Scientist: An arginine in a loop of the target hydrogen-bonds to the backbone of this nanobody's CDR3. The target is the ribosome assembly RNA-binding protein YhbY from Electrothrix.

Its sequence is: MTTEKESKKNKKPQVNLNGRQNKYLRGLGHHVDPIVYVGKEGISENVVQSVLDALRTRELIKVKLGQNCEVPKKEAAEHLAKDSGAALVQLIGKMVLLYMPNKKLDREQRIVLPK

The starting nanobody is: QVQLVESGGGLVQAGGSLRLSCAASGATFSINSYTWFRQAPGKEREFVAAVSVSDGATTYLPSVKGRFTISRDNAKNTVYLQMSSLKPEDTAVYYCGGLDYNPSPSAPLRVYWGQGTQVTVSS

How else do they meet?

Colleague: Every structure and outcome here is computed, not measured. That arginine is the target's R58. The binder's framework residues F37, F47 and W113 cover target Y24, G27, L28 and H30, while its CDR2 meets target H31.

Scientist: The first candidate has the binder mutations V51T, Y101H, P103N and A107G. What happens?

Colleague: In CDR2, V51 grazes target H31. In CDR3, Y101 rests against target V32 and D33 and bonds to the latter's backbone, P103 brushes target R58, and A107 bonds to that arginine through its backbone. The set is predicted to bind better and is carried forward. H101 loses the hydrogen bond, G107 keeps its own, and N103 skims target D33 and R58. Binder E44 gains a salt bridge with target R20, and binder R110 meets target E108. Those gains may contribute, but no single mutation can be credited.

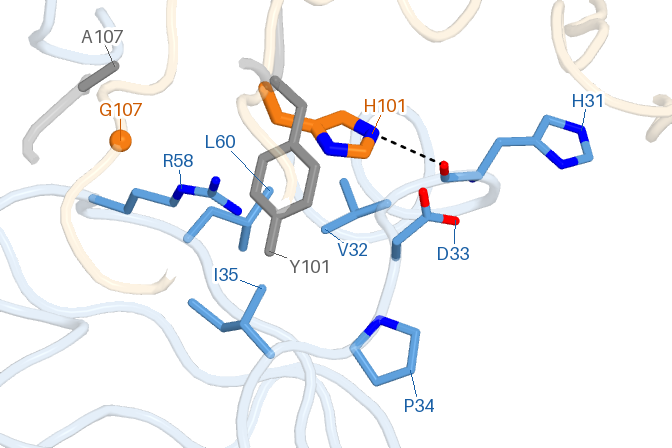
Y101H and A107G near target V32, D33 and R58, with old side chains gray, new ones orange and target residues blue. In every panel, a dashed line is a polar contact in that particular model; only those that persist from model to model count as bonds in the text.

Scientist: What about L99R?

Colleague: L99, in CDR3, lies against target L28. The candidate ranks far lower, and no reliable complex emerges. A charged side chain probably suits this hydrophobic contact poorly.

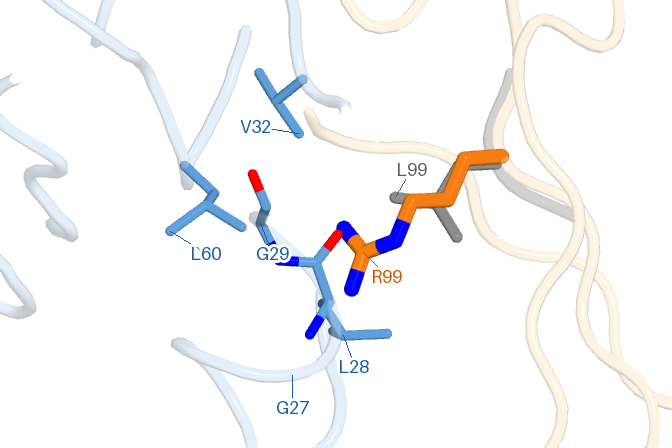
L99R overlaid on the earlier pose, near target L28 and V32.

Scientist: And A50L with G107Q?

Colleague: A50, in CDR2, lightly touches target H31, and the G107 backbone bonds to target R58. The pair is expected to hurt badly. The binder has no dependable placement, so crowding by either larger side chain is only a guess.

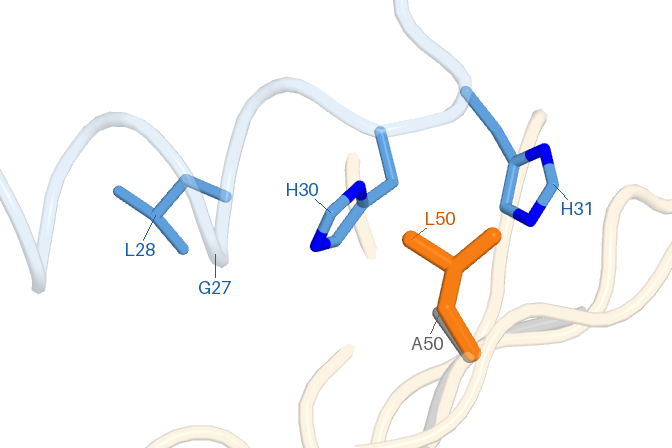
A50L overlaid on the earlier pose, near target H30 and H31.

Scientist: What does H101Y do?

Colleague: H101 sits against target V32 and D33. Restoring tyrosine is predicted to be helpful, giving the best design so far. Y101 keeps those contacts, regains the bond to target D33's backbone and reaches target R58, although binder S33 eases off target H31. The longer, hydroxyl-bearing side chain seems to span these target loops better, so the first candidate probably improves despite its histidine.

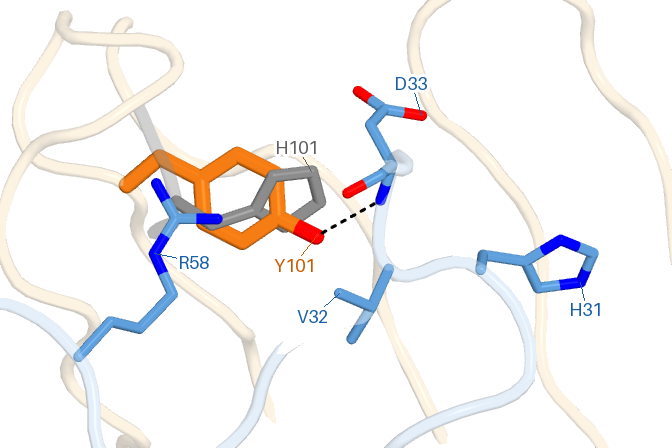
H101Y with target V32, D33 and R58.

Scientist: How about A50S, T58S, P105F and P108V together?

Colleague: Binder A50 and T58 brush target H31, the P105 backbone bonds to target R58, and P108 leans on target Q109. The candidate is predicted to bind much worse, with no trustworthy arrangement. Removing both prolines may loosen CDR3, but the mutations cannot be separated.

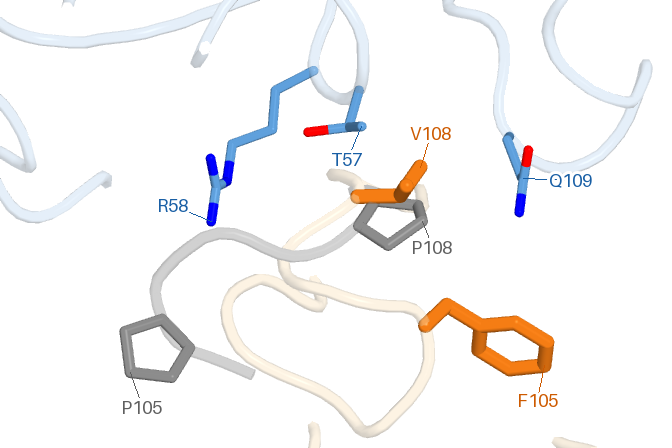
P108V and P105F with target T57, R58 and Q109.

Scientist: Y101L with R110G?

Colleague: Y101 spans target V32, D33 and R58, while binder R110 touches target E108. This ranks much lower and gives no convincing complex. Leucine lacks tyrosine's ring and hydroxyl, and glycine removes a positive charge near a glutamate; either could matter.

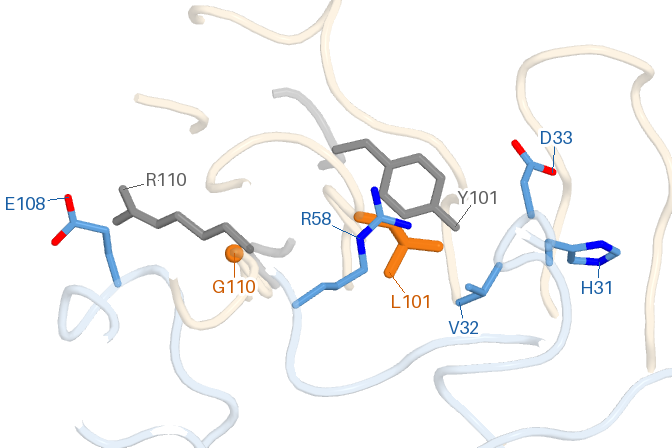
Y101L and R110G overlaid on the earlier pose, near target D33, R58 and E108.

Scientist: What comes of T59S, P105E, G107Y and P108F?

Colleague: T59, in CDR2, touches target H30 and bonds to target H31. The P105 and G107 backbones hold target R58, and P108 meets target Q109. The combination is predicted to be very harmful. S59 keeps its contacts and both new rings reach target T57, but binder positions 104, 105 and 107 lose their bonds to the arginine. Binder Y101 and S106 also lose hydrogen bonds. Added packing apparently cannot replace that network.

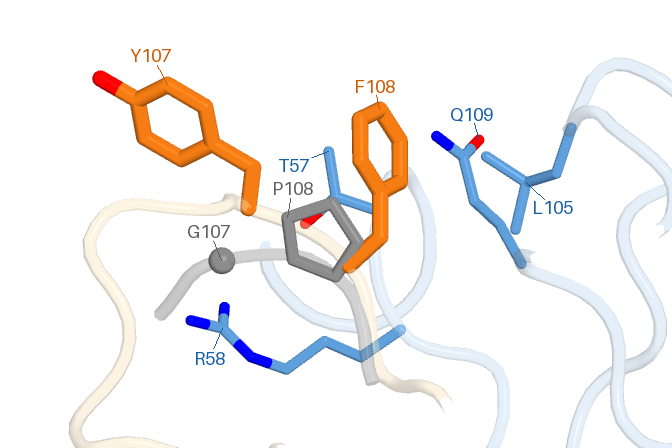
P108F and G107Y with target T57, R58, L105 and Q109.

Scientist: And S33R, S106A, P108R and R110K?

Colleague: S33, in CDR1, grazes target H31, the S106 backbone bonds to target T57, and binder P108 and R110 meet target Q109 and E108. Predicted binding is far worse. No pose is firm enough to explain why, though the new arginines might fit poorly against this basic target.

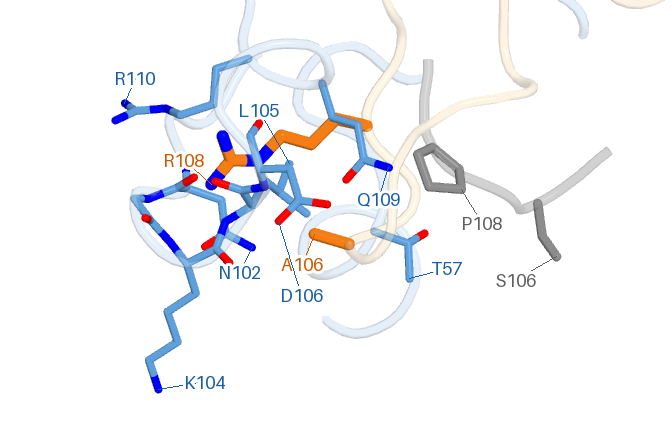
P108R and S106A overlaid on the earlier pose, near target T57 and Q109.

Scientist: Suppose the mutations are T58V, L99I, Y101L and G107N.

Colleague: Binder T58 skims target H31, L99 contacts target L28, and Y101 and G107 both engage target R58. The candidate ranks far lower, without a credible complex. Both candidates carrying Y101L fare badly, which casts suspicion on it without isolating it.

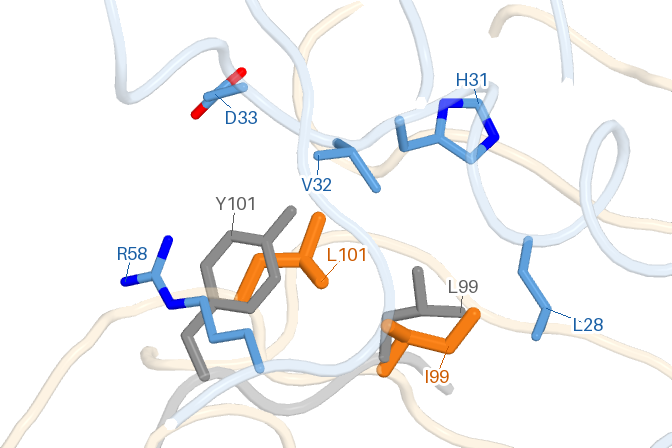
Y101L and L99I with target L28, D33 and R58.

Scientist: What about N103P alone?

Colleague: N103 has no consistent partner on the target. The return to proline is expected to hurt. P103 brushes target I35 and R58, and a backbone bond to that arginine shifts from binder P105 to binder N102. The effect may come through loop shape, but the contacts do not settle it.

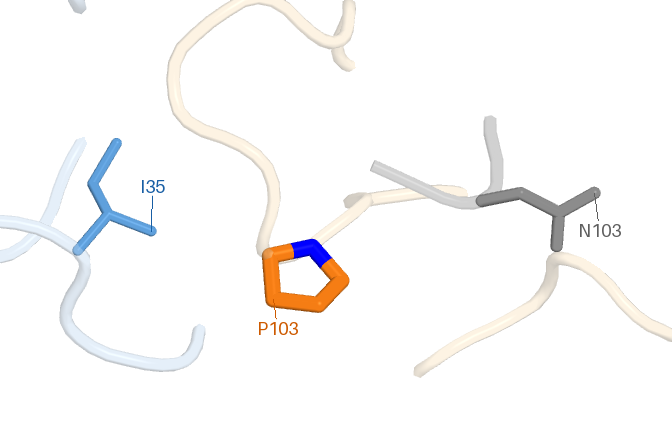
N103P near target I35, with the old binder overlaid on the new pose.

Scientist: And T59H?

Colleague: T59 lies against target H30 and hydrogen-bonds to target H31. Histidine is predicted to bind worse. It keeps the packing but loses the bond, while binder S33 and A57 pick up contacts with target H31. A short hydroxyl side chain probably fits best, since serine also retains that bond.

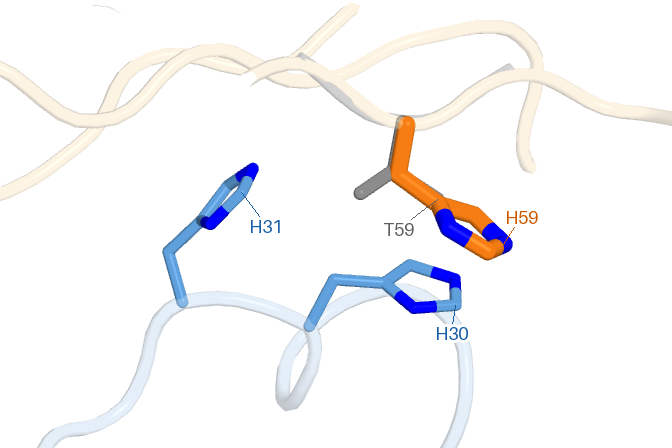
T59H with target H30 and H31.

Scientist: How does P108F fare by itself?

Colleague: P108 rests on target Q109. The mutation is predicted to be harmless, ranking about the same, and is not kept. F108 only skims target T57, R58 and Q109. Binder N103 gains contacts with target P34 and I35, while binder E44 loses its salt bridge to target R20 and S106 its bond to target T57. Such gains and losses may cancel.

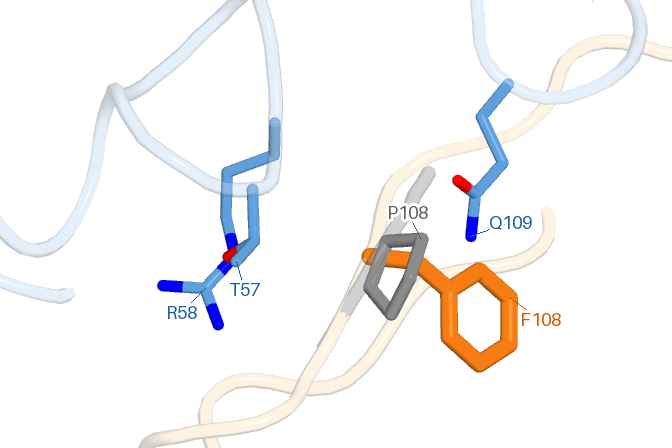
P108F with target T57, R58 and Q109.

Scientist: What of T51V with P108G?

Colleague: T51 lightly touches target H31, and P108 meets target Q109. This candidate ranks lower. V51 makes the same faint contact, G108 only grazes the target, and binder P105 loses its bond to target R58, although binder R110 gains a salt bridge with target E108. A more flexible loop or the missing threonine hydroxyl could be responsible.

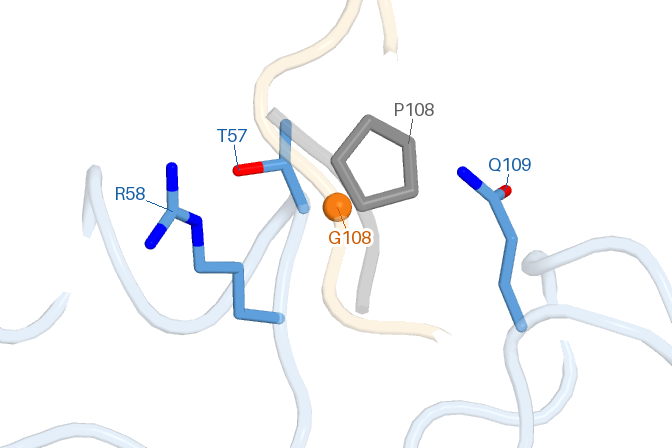
P108G with target T57, R58 and Q109.

Scientist: Then T59V, Y101S, S106G and R110K?

Colleague: T59, Y101 and S106 hydrogen-bond to target H31, D33 and T57 respectively, and binder R110 touches target E108. The set is expected to hurt greatly, and its placement is uncertain. Valine's lack of a hydroxyl and serine's short reach are plausible causes.

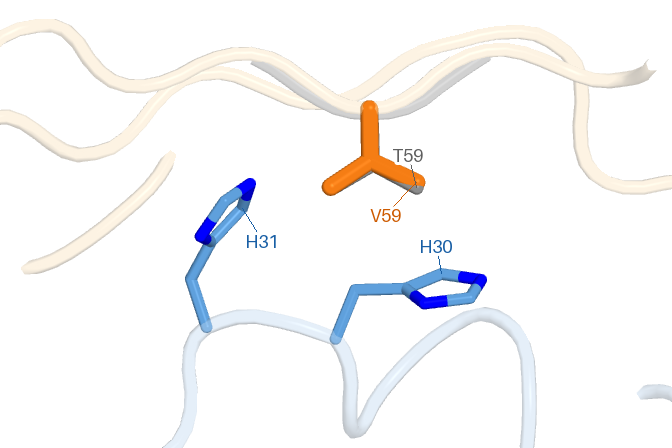
T59V overlaid on the earlier pose, near target H30 and H31.

Scientist: What happens with S33L, T51F, T58R and L99I?

Colleague: Binder S33, T51 and T58 all brush target H31, while L99 sits against target L28. The candidate is predicted to bind far worse. The nanobody docks differently, and none of the new residues keeps a steady contact. Extra bulk around the histidine may displace it, though isoleucine could contribute.

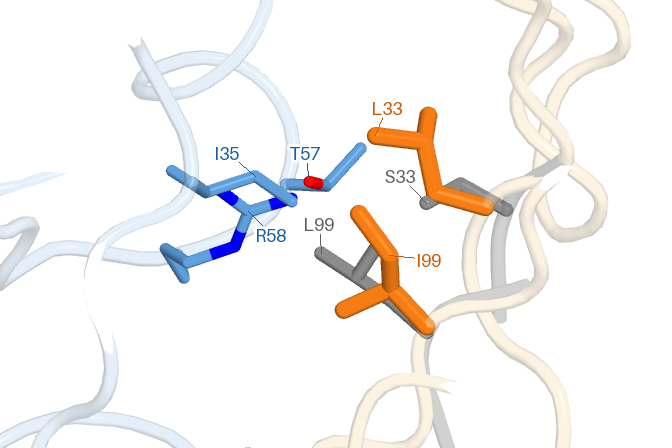
L99I and S33L with target I35, T57 and R58, the old binder overlaid on the new pose.

Scientist: And P108T with R110G?

Colleague: Binder P108 and R110 lie against target Q109 and E108. The pair is predicted to be very harmful, leaving no reliable pose. Since position 108 tolerates phenylalanine, losing the arginine is a reasonable suspect, but threonine is not cleared.

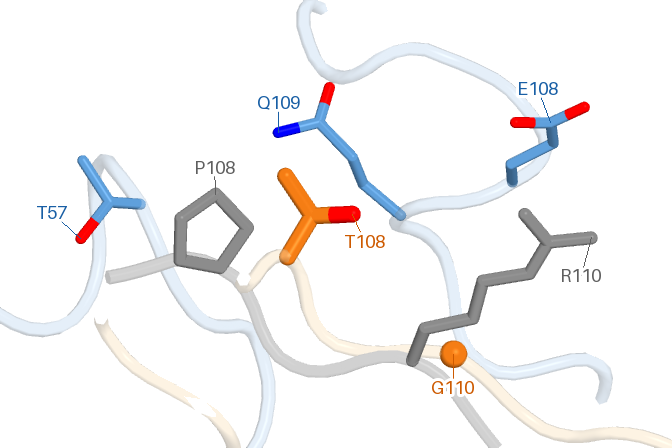
P108T and R110G with target T57, E108 and Q109.

Scientist: How about T58A with D100Q?

Colleague: Binder T58 grazes target H31, and D100, in CDR3, has no stable target contact. The candidate ranks higher and becomes the best design so far. Neither new residue adds a contact. Elsewhere, the backbone of binder N102 bonds to target R58, P105 switches from that arginine to target T57, and binder R110 reaches target Q109. Similar shifts accompany the lower-ranking N103P, so the contacts do not explain the gain.

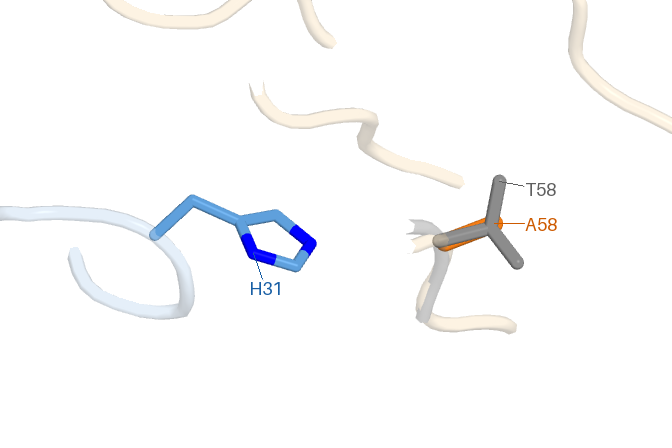
T58A with target H31.

Scientist: Which design is best overall?

Colleague: That one, which is predicted to bind far better than the start and has a confidently modelled interface. It carries V51T, T58A, D100Q, P103N and A107G, with Y101 restored.

Its sequence is: QVQLVESGGGLVQAGGSLRLSCAASGATFSINSYTWFRQAPGKEREFVAATSVSDGAATYLPSVKGRFTISRDNAKNTVYLQMSSLKPEDTAVYYCGGLQYNNSPSGPLRVYWGQGTQVTVSS

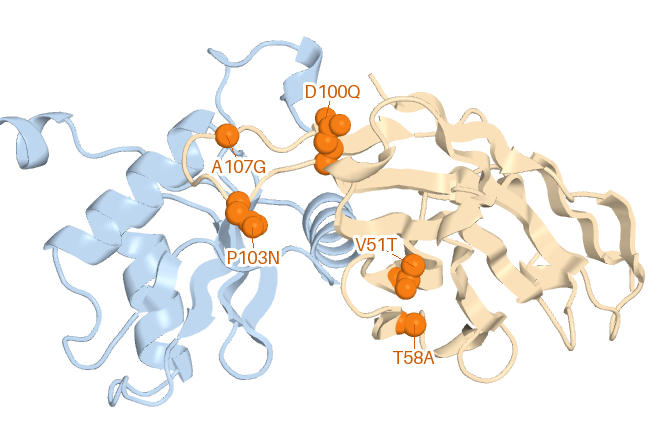
The final complex, with the target pale blue, the binder pale orange and side chains that differ from the start as orange spheres.

Scientist: So what does this target want from a binder?

Colleague: The predictions favor a hydrophobic face, built from binder F37, F47, L99, V111 and W113, over the target helix bearing Y24, G27 and L28. They favor threonine at binder position 59 to bond with target H31, and tyrosine at 101 to bridge target D33 and R58. Target T57 and R58 are held largely by the CDR3 backbone, so loop shape appears central. The best-ranked binder loop has N103, P105 and G107, with R110 beside target E108 and Q109 and some latitude at position 108.

They disfavor arginine at binder position 99, histidine at 59 or 101, and proline at 103. Bulky residues around target H31, large side chains at binder position 107 and replacing binder R110 also look risky, though that evidence comes only from combined mutations.